Student: What surface does the binder cover on this But2 C-terminal domain-containing protein from Aureobasidium?

The target sequence is: MYSSFWACLFVSLLAASASALPKGGGGGAAAPAAAAGPASAKVVIYSSYTCVAPNTLPPTDGSAGTATTFTITEGQCTIPTVGLSFGGAITATLTATPKAGTLGCYVLGHSQQGCGITLTNTLTGFPFGGTAVGSSVGCGNPPSGTSWNAFEVLCQ

The starting binder, a minibinder of 83 residues, is: EEEAIKEFKEALRRALKEKNSRKAIINILVFVQFNFSEEEKEELKEFEEEFIRIADDGSLSSEERRRLVKKVIRRMLKYLESR

Co-folded model of the target and the binder:
């Protein structure tokens, strides 16, 4: 199974999507990129769903189990009341853009109830498809035997 | 495969310029998770554990941490060039 295919698609699609900056930016419009940040995302975790493909969102008709929705913001570690266990899925969508010049953002899931980088607090990242509002990470599953109990946005 | 390694080298070069050590480390760890097979991840495991130990070491100043992160990044770049 080759992951490099997804990385290439991610980069190409993001460049095209970035051209959707506000139309009013050309003349005297605000410099939206300079005022942007910190990034925020709406996260939904589903208690029972195996992702079909990375870019396909979980269904919202109840077949993916209980959905829990919360917000994560760049620079903050968010610990939801109910974590994401193995067997469930995550998706996330940007609701606020990062600072101008940002190359991309990730949702990070941490195995413990904290965002510290340690050998026992494992992390998994999912890249957003772009830096514009509406950009999504698609669908992700915890690996076998793992759970995610803290979440953050990291942008570069 | 060669495409992912080329992109990883570019990511490592960007991380050399990143002043925030935590951010640099996470970007590297996430790149490896997303772009490499389990066998390739195993080859990079000791580098990843070094980054984690640097991040977890509360006795390091911000400047010491950044210096150590850059040292590991340069060693990773050398390793990748030799493959």
């Amino acid at each position: 199974m080759y992951s490099s295919f997804w990385a290439c698609l991610f980069v190409s699609l993001l460049a095209a999507s970035a051209s959707a900056l506000p139309k009013g930016g050309g003349g005297g419009a605000a410099a939206p990129a300079a005022a942007a940040g910190p990034a925020s995302a709406k996260v939904v975790i589903y208690s029972s769903y195996t992702c079909v493909a990375p870019n396909t969102l979980p269904p919202t008709d109840g077949s993916a189990g209980t959905a829990t929705t919360f917000t994560i913001t760049e620079g903050q570690c968010t610990i939801p009341t109910v974590g994401l266990s193995f067997g469930g899925a995550i998706t996330a969508t940007l609701t606020a853009t990062p600072k101008a010049g940002t190359l991309g953002c990730y949702v990070l899931g941490h195995s413990q109830q904290g965002c510290g980088i340690t050998l026992t607090n494992t992390l998994t990242g999912f890249p957003f498809g772009g830096t514009a509002v509406g950009s999504s990470v698609g669908c992700g599953n915890p690996p076998s035997g793992t759970s995610w109990n803290a979440f953050e946005v990291l942008c570069q | 495969e060669e495409e992912a390694i080329k992109e990883f080298k570019e990511a490592l070069r960007r991380a050399l310029k990143e002043k925030n050590s935590r951010k640099a480390i996470i970007n590297i760890l996430v790149f490896v998770q997303f772009n490499f097979s389990e066998e390739e991840k195993e080859e990079l495991k000791e580098f990843e554990e070094e980054f984690i130990r640097i991040a977890d070491d509360g006795s390091l100043s911000s400047e010491e941490r950044r210096r150590l992160v850059k040292k590991v990044i340069r060693r990773m770049l050398k390793y990748l060039e030799s493959r």

Tutor: It covers strands bearing target Tyr106, Leu108, Leu123, Glu152 and Leu154, and an adjoining loop that includes Cys115, Ile117, Thr118 and Leu119. The binder meets them mainly with its second and third helices. All structures and binding changes here are computed, not measured. Each variant is built on the best design so far and compared with it.

Student: Is the predicted effect of glutamate in place of binder Ile52 positive, negative or null?

Tutor: Negative. Both side chains reach from the third helix to target Ile117, Thr118 and Leu119, but a charge probably sits poorly against that largely hydrophobic loop. Binder Gln33 also loses its hydrogen bond to the backbone of target Leu123.

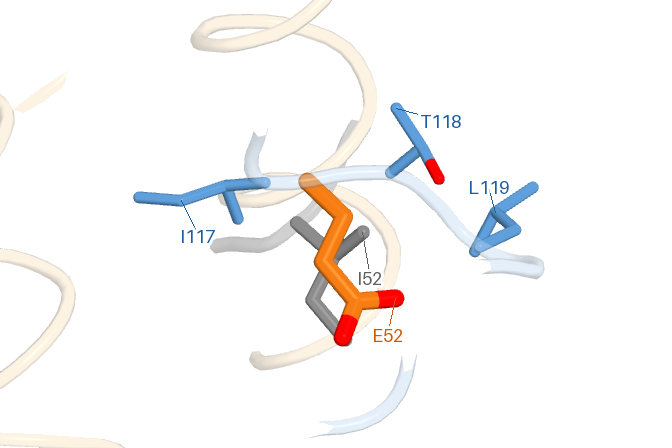
Glutamate in place of Ile52 beside target Ile117, Thr118 and Leu119, with the old side chain gray, the new one orange and target residues blue. Here and below, any dashes link polar atoms that lie close in one sampled model; only those that persist from model to model count as bonds in the text.

Student: Weaker or stronger: the binder with threonine in place of Glu1 and asparagine in place of Asp56?

Tutor: Much weaker, by prediction. Position 1 has no stable target contact either way. Asp56 rests against target Thr118, whereas asparagine hydrogen-bonds to the backbone of target Ile117, and binder Ile26 loses target Leu108. The new bond may pull the interface out of alignment, but neither substitution is isolated.

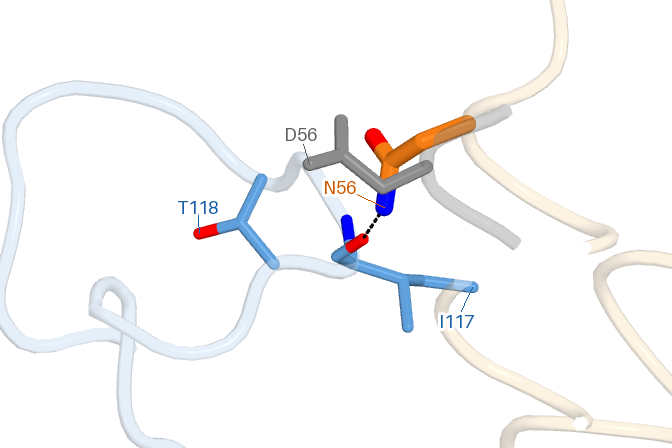
Asparagine in place of Asp56, with target Ile117 and Thr118.

Student: With tyrosine in place of Val30 and leucine in place of Phe36, does the binder become less sticky toward the target?

Tutor: Yes, far less sticky in the model. Val30, on the second helix, fits against target Tyr106 and Gly125. Tyrosine meets target Leu108 instead and the binder moves, suggesting the ring is too bulky. Position 36, in a loop, makes no lasting contact but could share the blame.

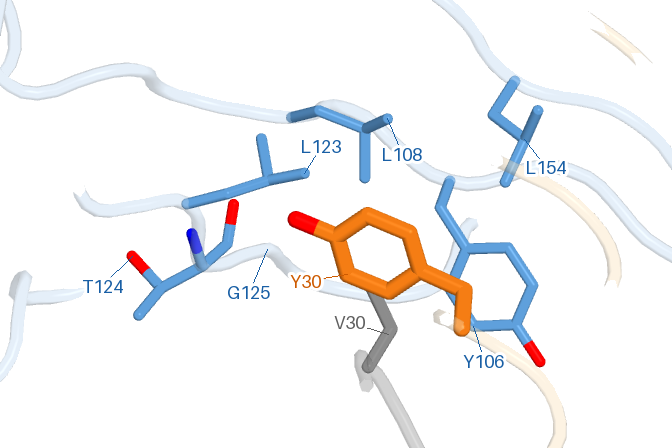
Tyrosine in place of Val30, with target Tyr106, Leu108, Gly125 and their neighbors.

Student: How would binding shift if the binder took on methionine in place of Asp56?

Tutor: It is predicted to weaken. Methionine still touches target Thr118, but the binder's second helix loses contacts with target Leu108, Leu123 and Gly125. Both replacements tried here remove a negative charge, which may matter, though the contacts don't show why.

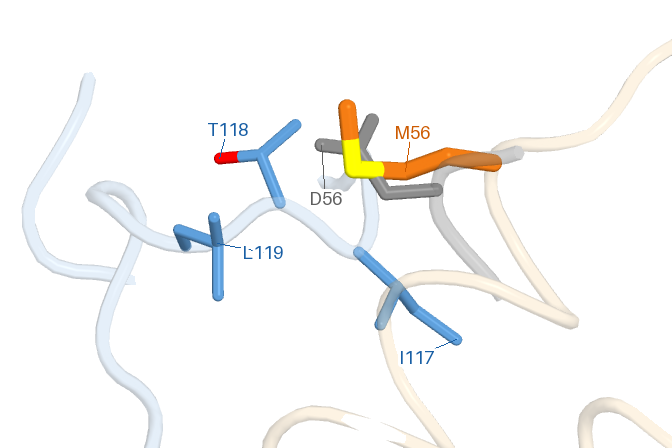
Methionine in place of Asp56, with target Ile117, Thr118 and Leu119.

Student: Are alanine in place of Arg22 and isoleucine in place of Ala55 positive, negative or null for affinity?

Tutor: Strongly negative in the prediction, with no reliable placement of the binder. Arg22, on the second helix, forms a salt bridge with target Glu152, hydrogen-bonds to the Cys115 backbone and lies against Ile117. Alanine cannot span those partners. Binder Ala55 also touches target Ile117, where isoleucine might crowd, so either could be responsible.

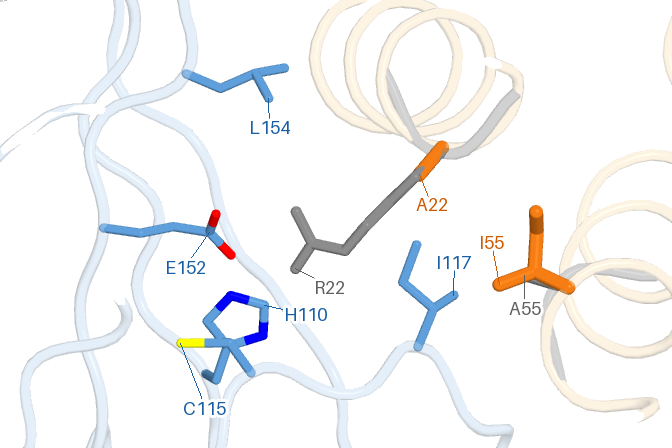
Alanine in place of Arg22 and isoleucine in place of Ala55, overlaid on the earlier design's pose near target Cys115, Ile117 and Glu152.

Student: Weaker or stronger with glycine in place of Asn27?

Tutor: Neither, as modelled. Asn27 hydrogen-bonds to target Gln156, which glycine only grazes. The binder repositions, and its Lys23 gains a salt bridge with target Glu74, perhaps offsetting the loss. The substitution is not kept.

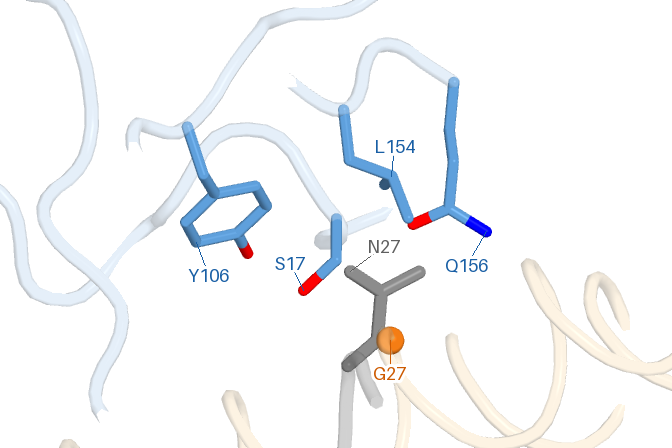
Glycine in place of Asn27, with target Tyr106, Leu154 and Gln156.

Student: Do methionine in place of Ile25 and tyrosine in place of Phe36 make the binder less sticky?

Tutor: Yes, it is predicted to be less sticky. Ile25 only brushes target Ile117, and neither new side chain holds a target contact. Yet the binder shifts, with its Arg22 leaving target Ile117 and its Glu49 leaving target Leu119. The effect may be indirect, through the binder's own packing.

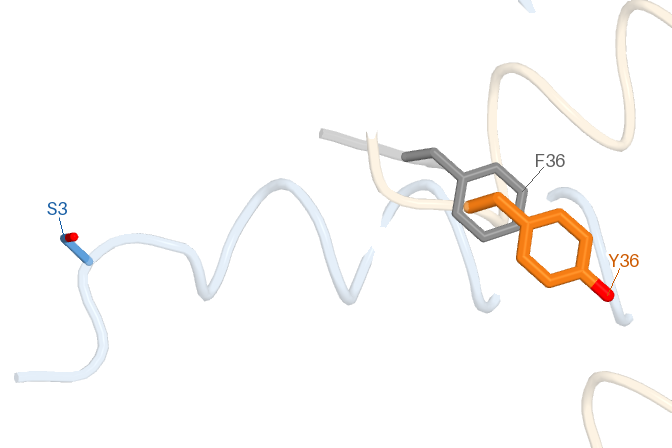
Tyrosine in place of Phe36, with target Ser3.

Student: How would binding shift with isoleucine in place of Glu3 and tyrosine in place of Ile26?

Tutor: The prediction is a sharp weakening. Position 3 stays off the interface, while Ile26 nestles among target Leu108, Ile117 and Leu154. Tyrosine reaches further, hydrogen-bonding to target Glu152 and the Cys115 backbone, but loses Leu108 and the binder shifts. Those two polar partners also serve binder Arg22, so the ring may intrude, though it isn't tried alone.

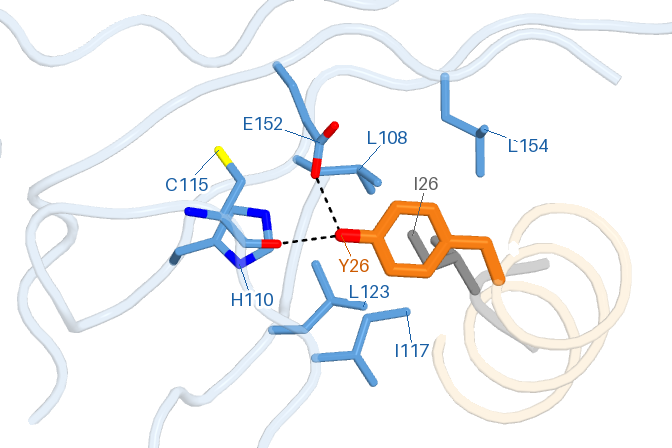
Tyrosine in place of Ile26, with target Leu108, Cys115, Ile117, Glu152 and Leu154.

Student: Positive, negative or null: leucine in place of Lys23 with aspartate in place of Ala55?

Tutor: The computed effect is strongly negative. Lys23 lies along target Leu154 and hydrogen-bonds to the Cys155 backbone, while leucine cannot make that bond and scarcely reaches Leu154. Aspartate puts a charge against hydrophobic target Ile117. Either could hurt, and binder Gln33 loses both its hydrogen bonds to the target.

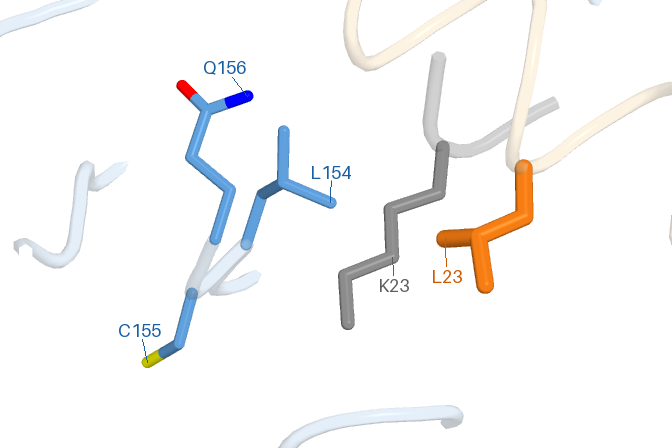
Leucine in place of Lys23, with target Leu154, Cys155 and Gln156.

Student: Weaker or stronger with isoleucine in place of Arg22 and isoleucine in place of Phe36?

Tutor: Far weaker, the model suggests. Isoleucine at 22 loses the bonds to target Glu152 and Cys115, and hardly meets Ile117. The binder shifts, and its Lys23 lets go too. Losing arginine is the likelier cause, since position 36 has no regular target partner, but they are not separated.

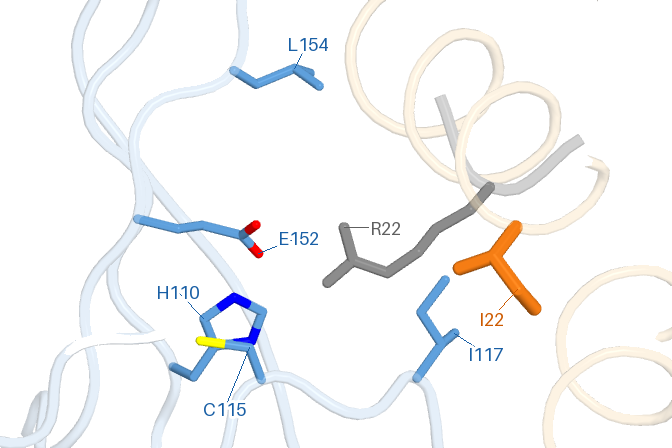
Isoleucine in place of Arg22, with target Cys115, Ile117 and Glu152.

Student: Does glutamine in place of Leu29 make the binder less sticky?

Tutor: Yes, less sticky by prediction. Glutamine makes more contact with target Leu123 than leucine does, but it brings a polar amide to a hydrophobic side chain, probably a poor match. Binder Gln33 also loses its bond to that residue's backbone.

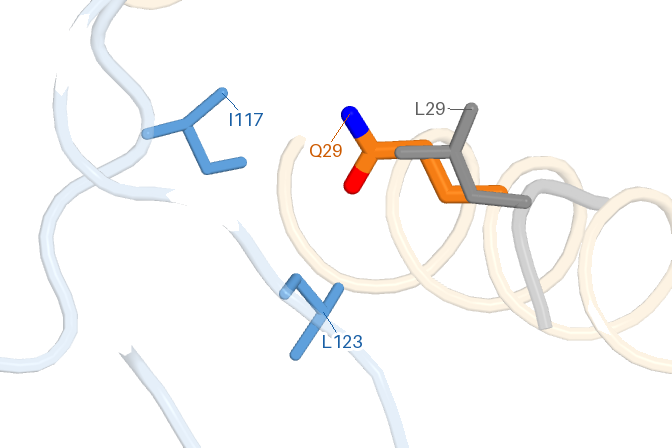
Glutamine in place of Leu29, with target Ile117 and Leu123.

Student: How would binding shift with alanine in place of Glu3?

Tutor: It is not expected to shift. Neither residue engages the target from this spot on the first helix. Binder Val30 loses target Gly125 without apparent cost, and the starting sequence remains the best design so far.

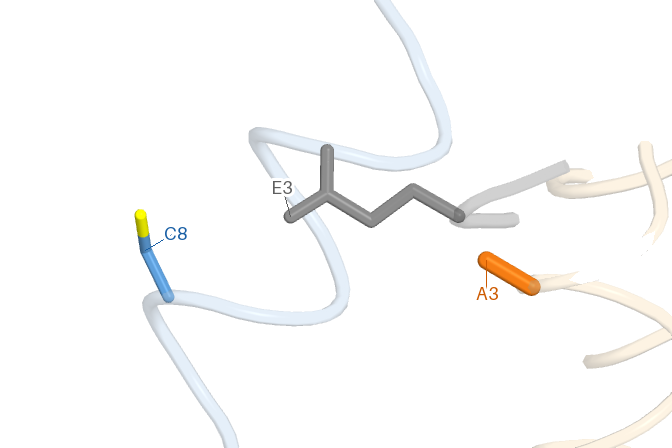
Alanine in place of Glu3, with target Cys8.

Student: Is the effect of leucine in place of Arg53 positive, negative or null?

Tutor: Positive, in the prediction. Arg53, on the third helix, has no consistent target contact, whereas leucine settles against target Leu119. That plausibly buries more hydrophobic surface without disturbing the other contacts. This becomes the best design so far, and Leu53 carries forward.

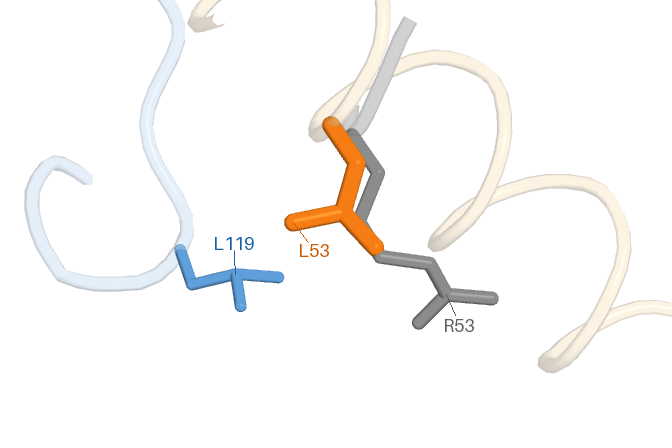
Leucine in place of Arg53, with target Leu119.

Student: Weaker or stronger with methionine in place of Glu1 and valine in place of Ile52?

Tutor: Weaker, as computed. Position 1 still has no target partner. Valine keeps target Ile117, Thr118 and Leu119 but, one carbon smaller, may fill the space less well, and binder Arg22 slips off target Ile117. A contribution from the methionine can't be excluded.

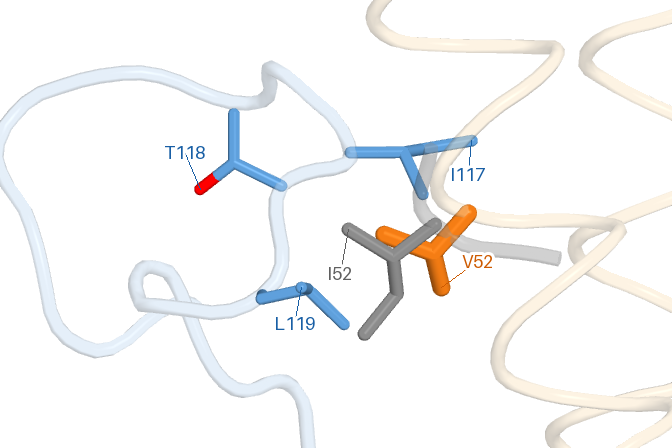
Valine in place of Ile52, with target Ile117, Thr118 and Leu119.

Student: With asparagine in place of Phe34 and aspartate in place of Glu46, is the binder less sticky?

Tutor: No, it is predicted to become stickier. Phe34 leans on target Pro127, while asparagine instead hydrogen-bonds to the backbone of target Gly125, which binder Gln33 also holds. An amide may suit that accessible backbone better than a ring does. Position 46 shows no target contact, but the credit can't be divided. Both substitutions join the best design so far.

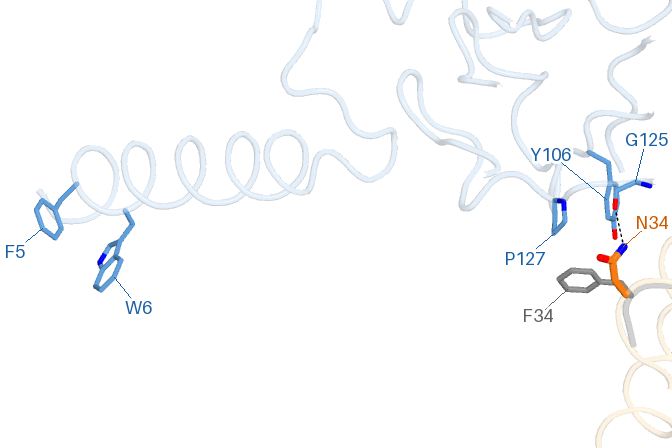
Asparagine in place of Phe34, with target Tyr106, Gly125 and Pro127.

Student: How would binding shift with tyrosine in place of Arg22?

Tutor: It would likely weaken, according to the model. Tyrosine preserves the contacts with target Cys115 and Ile117, but the salt bridge to Glu152 becomes a neutral hydrogen bond. That suggests the positive charge itself matters, consistent with the alanine and isoleucine variants.

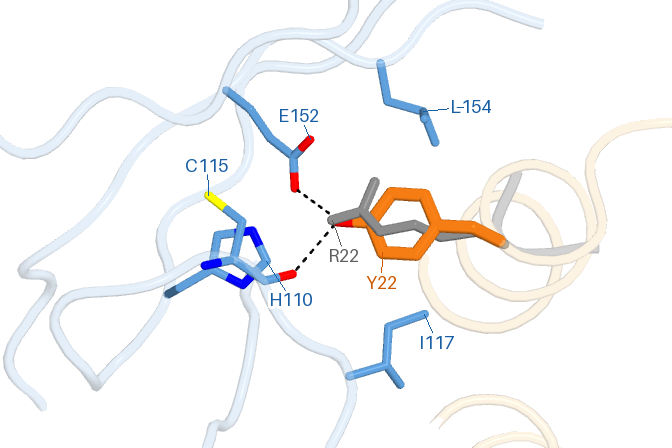
Tyrosine in place of Arg22, with target Cys115, Ile117 and Glu152.

Student: Which design is best overall?

Tutor: The one with leucine in place of Arg53, asparagine in place of Phe34 and aspartate in place of Glu46. It is predicted to bind more strongly than the start, with a confidently modelled interface.

Its sequence is: EEEAIKEFKEALRRALKEKNSRKAIINILVFVQNNFSEEEKEELKDFEEEFILIADDGSLSSEERRRLVKKVIRRMLKYLESR

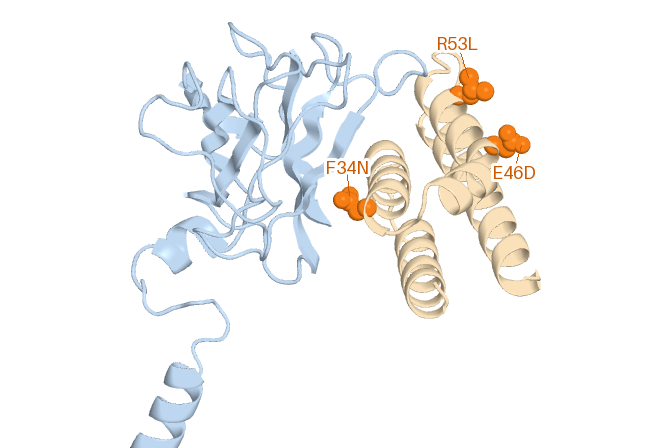
The final complex, with the target pale blue, the binder pale orange and the side chains that differ from the start as orange spheres.

Student: So what does this target want from a binder?

Tutor: The predictions favor moderately sized hydrophobic side chains bordered by well-placed polar ones. On the binder's second helix, Ile26 and Val30 cover target Leu108, Ile117, Leu154 and Tyr106, with Leu29 alongside. On the third, Ile52, Leu53 and small Ala55 cover the target loop from Ile117 to Leu119, with Asp56 at Thr118. Around them, binder Arg22 pairs with target Glu152, while binder Lys23, Gln33 and Asn34 hydrogen-bond to target backbone.

They disfavor losing the charge at binder position 22 or 56, putting glutamate at 52 or glutamine at 29 and, less certainly because those substitutions come in pairs, bulky rings at 26 or 30. Extra contacts are a poor guide when they come with the loss of existing ones.